Engineer: The target is a phosphohistidine phosphatase from Verrucomicrobiota: MTRRLIVMRHAESSWDSSMGSDHERTLNERGRKDAPRVGAALVQKGWIPELVLSSDAQRTSETFAGLSESFPGKVEARFLSSFYLAGPRAAEEEVVHLEGTVSCVLLLGHNPGWESLVEALSGEKVVMKPATAALLTLELDDWQGAMQAGKWKLEDVICPRET

The starting binder is a nanobody, numbered sequentially along its chain: EVQLVESGGGVVQPGGSLRLSCAASGFTSNNYIAYWYRQAAGIERELIAYIGLYGTINYVDSVKGRFTISRDNSENTMYLQMNSLRAEDTGLYYCARKEIIPLGPGRVLLTFDHWGQGTLVTVSS

This is the structural model for those sequences.
């Protein structure tokens, strides 16, 4: 069965919130434009996630809101404190427990951990500017076997600045 | 039956103001993403403002500082206050809503796009 992972870095956030917590930082205007563009690009390519696993930071939540604007069907989202400023291990701990009926999942998180995640999964180094989404496939029957280092095929990278 | 009905459109001179309303009926949740779109003749519909899942308000650059999106859940109504109107703001204005259904702590289900019929705003001298 073809399994699809979308590994996405949150959209561009504000740098002027020096007195607020990092967890509460919001998207800036560019980020608010870019998130819907990535969502539309995913729909155009037929990469519509059934499930979004996201950090619980404000900027990832706002990225999800914009991203999901064009999604045509139902989508479940889970906002996870374990994804906040996290790396490949946090993603692994969630992905290996996914139900066998799930075929396309979006992982929404932060750098540098999400760049490391793409490299761990595909063996390829991808620079992930804000709102970048890496589209990965693997032939896999059970999600428990999802963490096969270097075995995920990098099919595409969506960069909103280059579209 | 779920309905969204826009009102408040009309003809106004450049620099003028209008307040659009979007009355919702048949919805059972206050957890939703609130949208305003506009469509000029011959152009694809453009998102102009939304209130996100956590109440964060977003505007496109062309309306920022001039338009204010808001909602009143006790009245089941969304609003768009439009100030300093320009000719390029002419178009059909739609409200839209996606419902966010809580499934538990940190878990939501995002479902349905619902659209109103639109209200016409004409800005001309």

How does it sit?

Analyst: Its CDR3 loop runs alongside a target strand, with Gly106, Val108 and Leu110 making backbone hydrogen bonds to target Phe79, Ala77 and Val75. Binder Arg107 forms a salt bridge with target Glu76, while CDR2 and neighbouring residues meet the target helix spanning Ser61 to Glu69. All structures and outcomes here come from computed predictions, not measurements.

Engineer: Suppose Lys98Arg + Val108Ile is introduced. Is binding predicted to drop?

Analyst: No, it's predicted to rise, and this becomes the current lead. Lys98 hydrogen-bonds to the target backbone at Ser68 and Glu69; arginine, with its broader spread of donors, reaches Ser68, Phe71 and Gly73. Ile108 keeps the strand pairing and adds nonpolar contact with target Phe79. Either mutation could account for the gain.

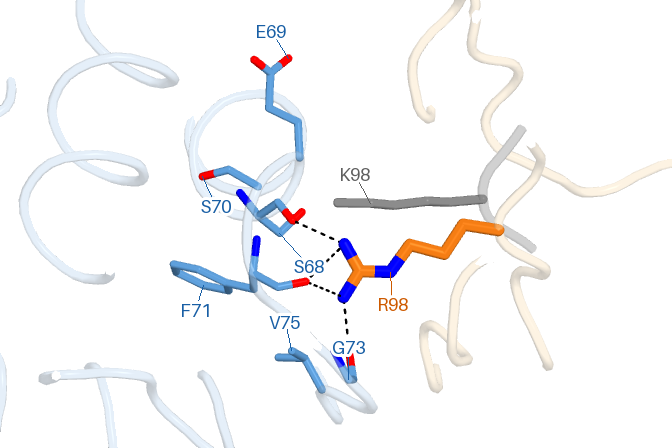
Lys98Arg near target Ser68, Phe71 and Gly73, with the old side chain gray, the new one orange and target residues blue. Here and below, any dashes link polar atoms that lie close in one sampled model; the description keeps to bonds found in a majority of the models.

Engineer: What happens to binding with Tyr50Ile + Thr111Ser?

Analyst: It's expected to go up, so both mutations join the current lead. In CDR2, Tyr50 only grazes the target, whereas Ile50 rests against target Glu69. Position 111 skims target Gly73 and Lys74 either way. That suggests the compact isoleucine fits the helix better, though its effect isn't isolated.

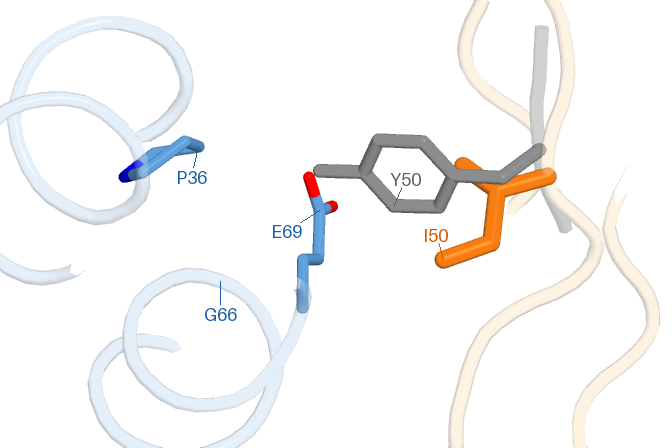
Tyr50Ile beside target Pro36, Gly66 and Glu69.

Engineer: Is predicted binding stronger or weaker with Leu103Ile + Ser111Arg?

Analyst: Weaker. In CDR3, either residue at 103 lies against target Glu76. Arg111 only brushes target Lys74, and binder Phe112 loses contact with target Gly73. A long, positive side chain may be unwelcome beside that lysine.

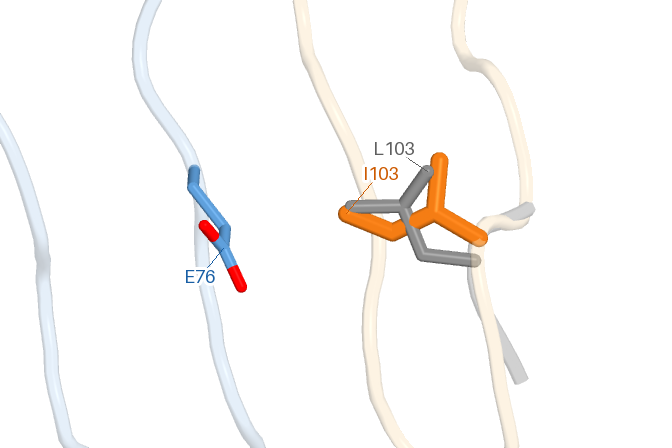
Leu103Ile next to target Glu76.

Engineer: Would Leu53Ile + Leu110Met strengthen the modelled grip?

Analyst: No, it's predicted to weaken greatly. Leu53 in CDR2 touches both Phe64 and Ala65 on the target helix, but isoleucine keeps only Ala65. Met110 retains leucine's contacts and adds target Ser68. Branching closer to the backbone at 53 may spoil the hydrophobic fit, although methionine could share the blame.

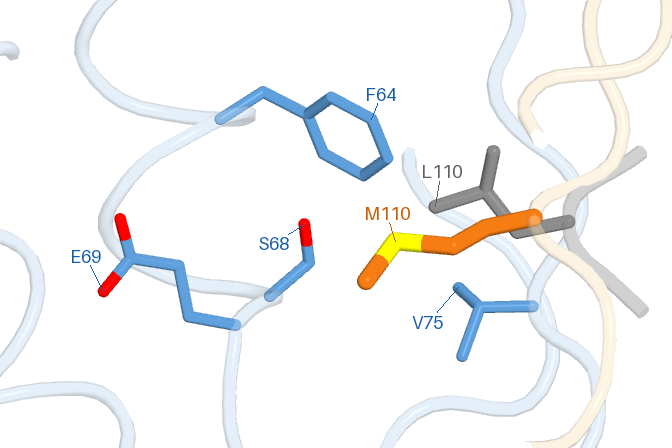
Leu110Met among target Phe64, Ser68 and Val75.

Engineer: Does Arg107Asn + Ser111Val weaken the predicted interaction?

Analyst: Yes, the computed interaction is far weaker. Arg107 pairs with target Glu76 and lies along target Arg78 despite their like charges, while Ser111 makes little contact. Neutral asparagine cannot form that salt bridge, a plausible cost, but the variant has no reliable placement from which to read new contacts.

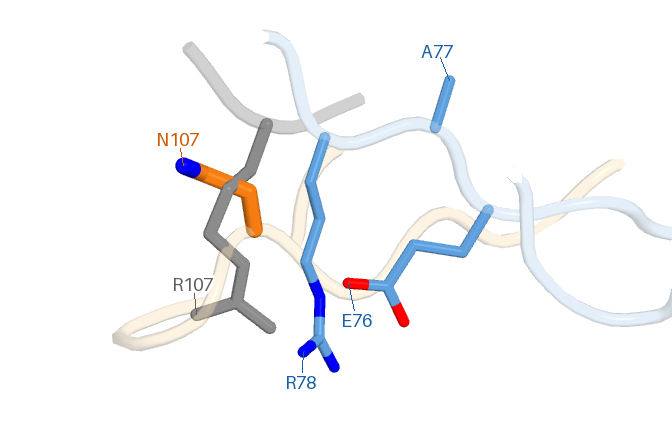
Arg107Asn overlaid on the earlier design's pose, near target Glu76 and Arg78.

Engineer: Does Arg98Tyr + Leu109Tyr hurt predicted binding?

Analyst: Yes, it's expected to hurt badly. Tyrosine would struggle to bridge the target backbone at Ser68 and Phe71 as Arg98 does, and a ring at 109 might crowd target Lys74 and Glu76, where leucine rests. Both ideas are inferences, since this variant's position on the target is uncertain.

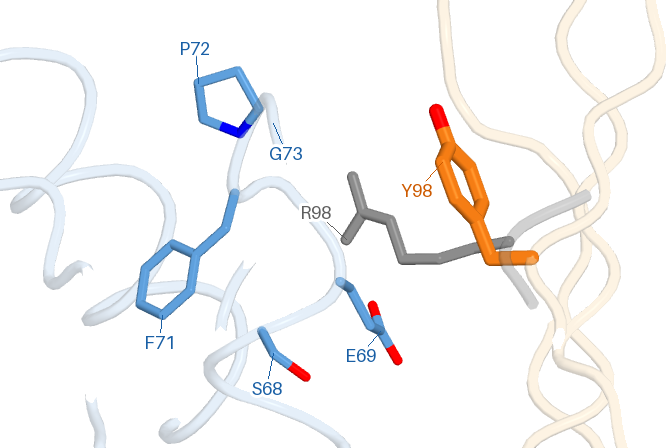
Arg98Tyr overlaid on the earlier design's pose, near target Ser68, Phe71 and Gly73.

Engineer: Assume Tyr54Gln + Arg107Gln goes in. Is binding predicted to fall?

Analyst: Yes, a steep fall is predicted. Tyr54 in CDR2 covers target Ser61 and Ala65, whereas glutamine scarcely reaches the surface. Gln107 still lies along target Arg78 but lacks the salt bridge, and binder Arg98 loses its bond to target Ser68. Both the ring and the charge may matter.

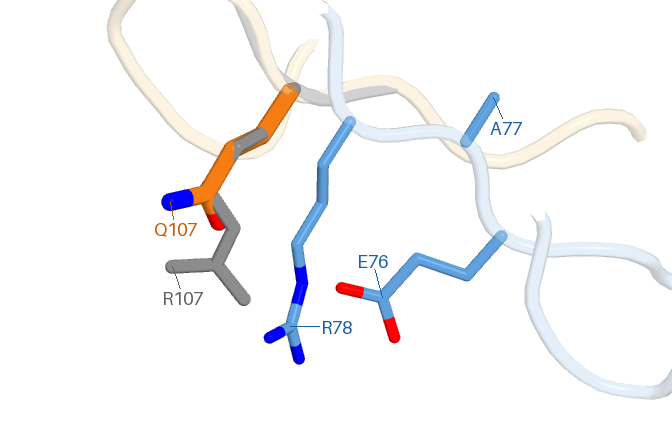
Arg107Gln beside target Glu76, Ala77 and Arg78.

Engineer: How does binding fare in the Tyr35Leu + Arg107Gly variant?

Analyst: It's expected to go down. Position 35 in CDR1 has only glancing contact with target Glu69, before and after. Glycine at 107 gives up the salt bridge to target Glu76 and most contact with Arg78, making it the likelier cause.

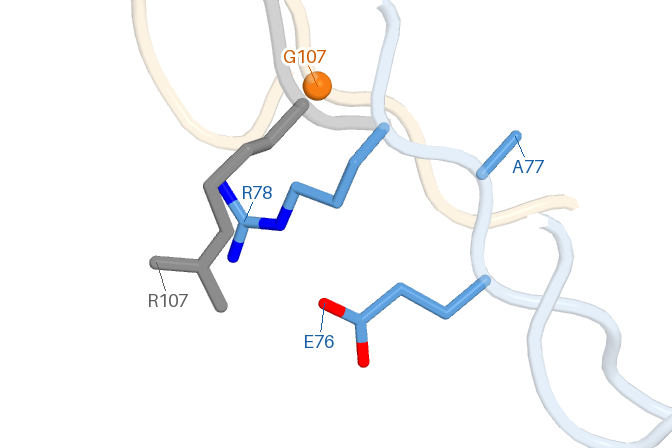
Arg107Gly against target Glu76, Ala77 and Arg78.

Engineer: Which word fits predicted binding for Leu103Phe + Leu110Trp, stronger or weaker?

Analyst: Weaker, by a wide margin. Phe103 loses leucine's contact with target Glu76. Trp110 still meets target Phe64 and bonds to Val75, but the binder shifts, and its Tyr54, Arg107 and Phe112 each give up a packing contact. The larger rings may not fit the original arrangement.

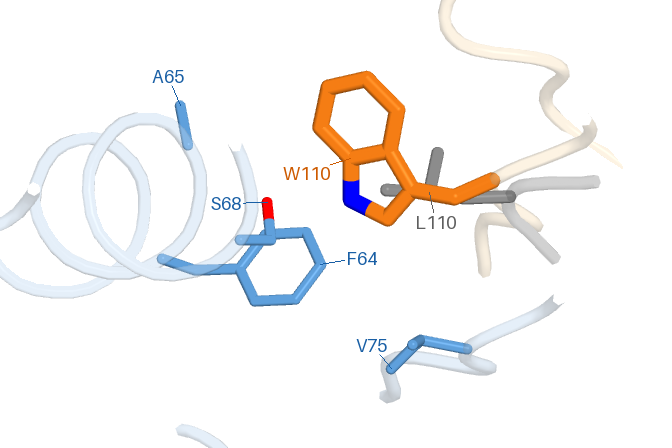
Leu110Trp among target Phe64, Ala65, Ser68 and Val75.

Engineer: Would Leu53Trp + Leu109Ala tighten the computed grip?

Analyst: No, it's predicted to loosen. Trp53 touches target Phe64 and Ala65 just as leucine does, while Ala109 is too short to cover target Lys74 and Glu76. That loss may outweigh new contacts elsewhere, such as binder Ile108 against target Phe64.

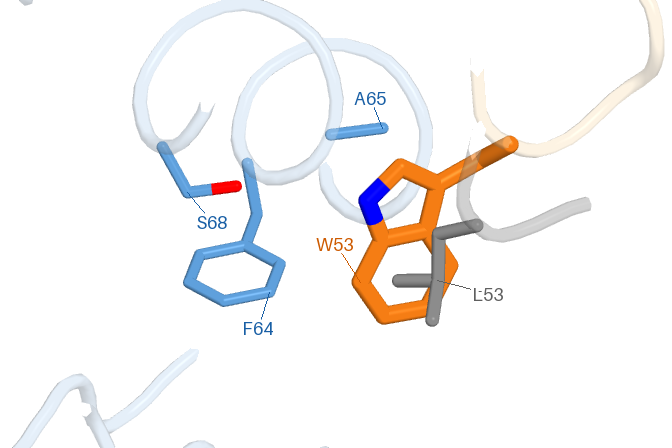
Leu53Trp beside target Phe64, Ala65 and Ser68.

Engineer: Is Leu110Phe + Ser111Asp expected to weaken the interaction?

Analyst: Yes, the predicted loss is large. Phe110 adds contact with target Ser68, and Asp111 settles against target Lys74, which serine only skims. However, binder Tyr54 leaves target Ser61 for Glu62, and binder Phe112 leaves target Gly73. These mixed changes don't clearly explain so large a drop.

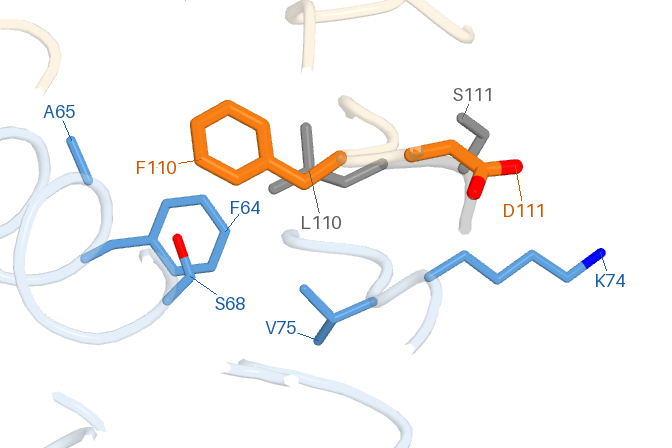
Leu110Phe + Ser111Asp near target Phe64, Ser68 and Lys74.

Engineer: Does Leu53Phe + Ser111Ala harm modelled binding?

Analyst: Yes, it's predicted to suffer. Phe53 keeps leucine's partners, target Phe64 and Ala65, and Ala111 is as peripheral as serine. Binder Tyr54 again trades target Ser61 for Glu62, and binder Arg98 loses its bond to target Ser68, so the ring may be nudging the interface.

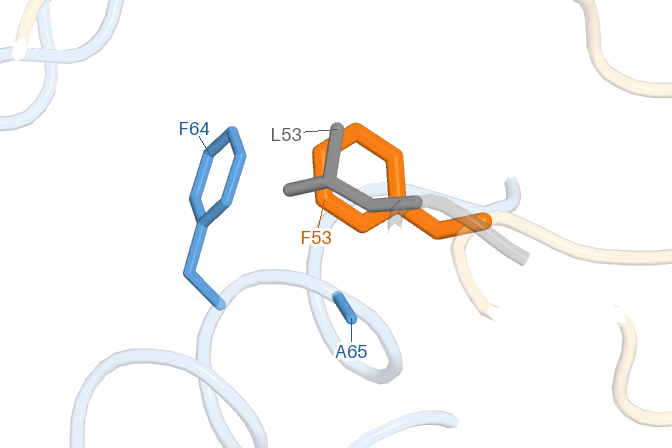
Leu53Phe against target Phe64 and Ala65.

Engineer: Suppose Leu110Ile + Asp113Arg is introduced. Is binding predicted to drop?

Analyst: No, it's predicted to rise, making this the current lead. Ile110 preserves the contact with target Phe64 and the bond to Val75. Asp113 has no lasting target contact, but Arg113 hydrogen-bonds to the target backbone at Glu69 and Phe71, while binder Arg98 releases Phe71. Arginine can donate to backbone carbonyls and aspartate cannot, which may explain the gain, though Ile110 could contribute.

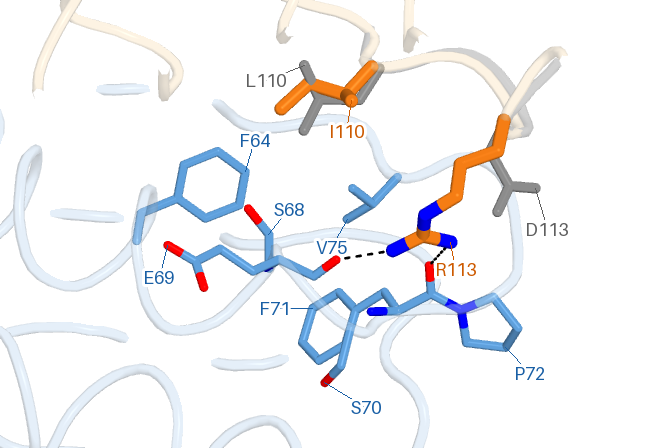
Leu110Ile + Asp113Arg with target Phe64, Glu69, Phe71 and Val75.

Engineer: What happens to binding with Leu53Ile + Arg98Met?

Analyst: It's expected to fall sharply. Met98 touches target Ser68 but cannot replace arginine's hydrogen bonds to Ser68 and Gly73. The binder shifts, with Ile53 exchanging target Ala65 for Phe79 and binder Ile50 leaving target Glu69. The missing donors are a plausible cause, but Leu53Ile also appears in an earlier large loss.

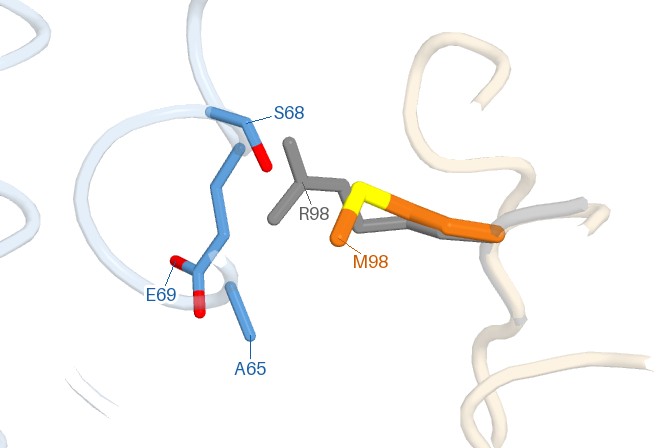
Arg98Met near target Ala65, Ser68 and Glu69, with the old binder overlaid on the new pose.

Engineer: Stronger or weaker predicted binding for Leu109Ile + Ile110Phe?

Analyst: Weaker. Ile109 adds target Lys74, and Phe110 adds target Ala65 and Ser68. Yet binder Leu53 loses target Phe64, and binder Tyr54 loses target Ser61. The ring at 110 may gain its contacts at CDR2's expense.

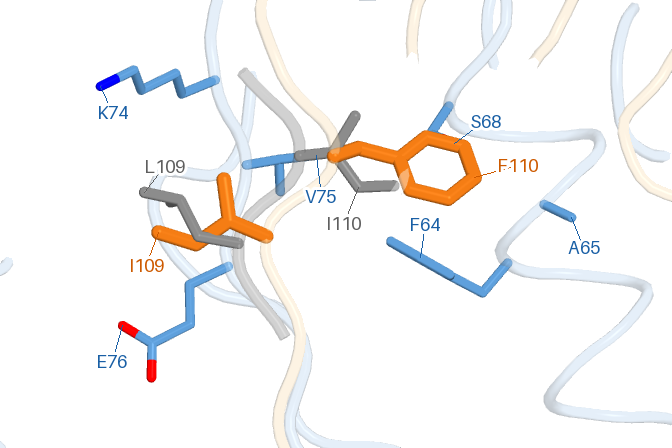
Leu109Ile + Ile110Phe near target Phe64, Ala65, Ser68 and Lys74.

Engineer: Would Gly106Glu + Leu109Asp strengthen the modelled grip?

Analyst: No, it's predicted to be far weaker. Gly106 pairs with the backbone of target Phe79, and Leu109 rests on target Glu76. A side chain at 106 could strain that pairing, and Asp109 could repel Glu76, but no dependable structure emerges to confirm either idea.

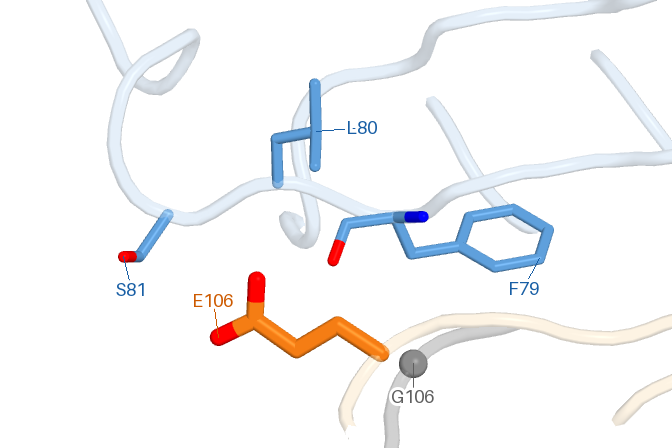
Gly106Glu near target Phe79, Leu80 and Ser81.

Engineer: Which design comes out best overall?

Analyst: The one carrying Tyr50Ile + Lys98Arg + Val108Ile + Leu110Ile + Thr111Ser + Asp113Arg. It is predicted to bind far better than the start, with a confidently modelled interface: EVQLVESGGGVVQPGGSLRLSCAASGFTSNNYIAYWYRQAAGIERELIAIIGLYGTINYVDSVKGRFTISRDNSENTMYLQMNSLRAEDTGLYYCARREIIPLGPGRILISFRHWGQGTLVTVSS

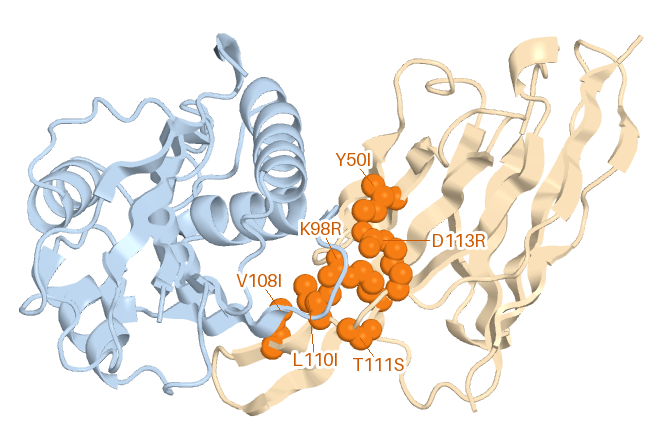
The final complex, with the target pale blue, the binder pale orange and side chains that differ from the start as orange spheres.

Engineer: What does this target want from a binder?

Analyst: The predictions favor a CDR3 that pairs with the target strand through the backbones of Gly106, Ile108 and Ile110, with Leu103 and Leu109 resting on target Glu76. They favor arginine at 107 for its salt bridge, and at 98 and 113 to donate hydrogen bonds to the target backbone from Ser68 to Gly73. Against the helix, they favor binder Ile50, Leu53 and Tyr54, while a small serine suits peripheral position 111.

They disfavor removing the arginine at 98 or 107, replacing Leu53 with isoleucine or a ring, putting methionine or aromatics at 110, and adding acidic residues along the paired stretch. The mutations come in pairs, so each single-position preference is an inference. Avoid judging a larger side chain by its own new contacts, because here those often come with losses elsewhere in the interface.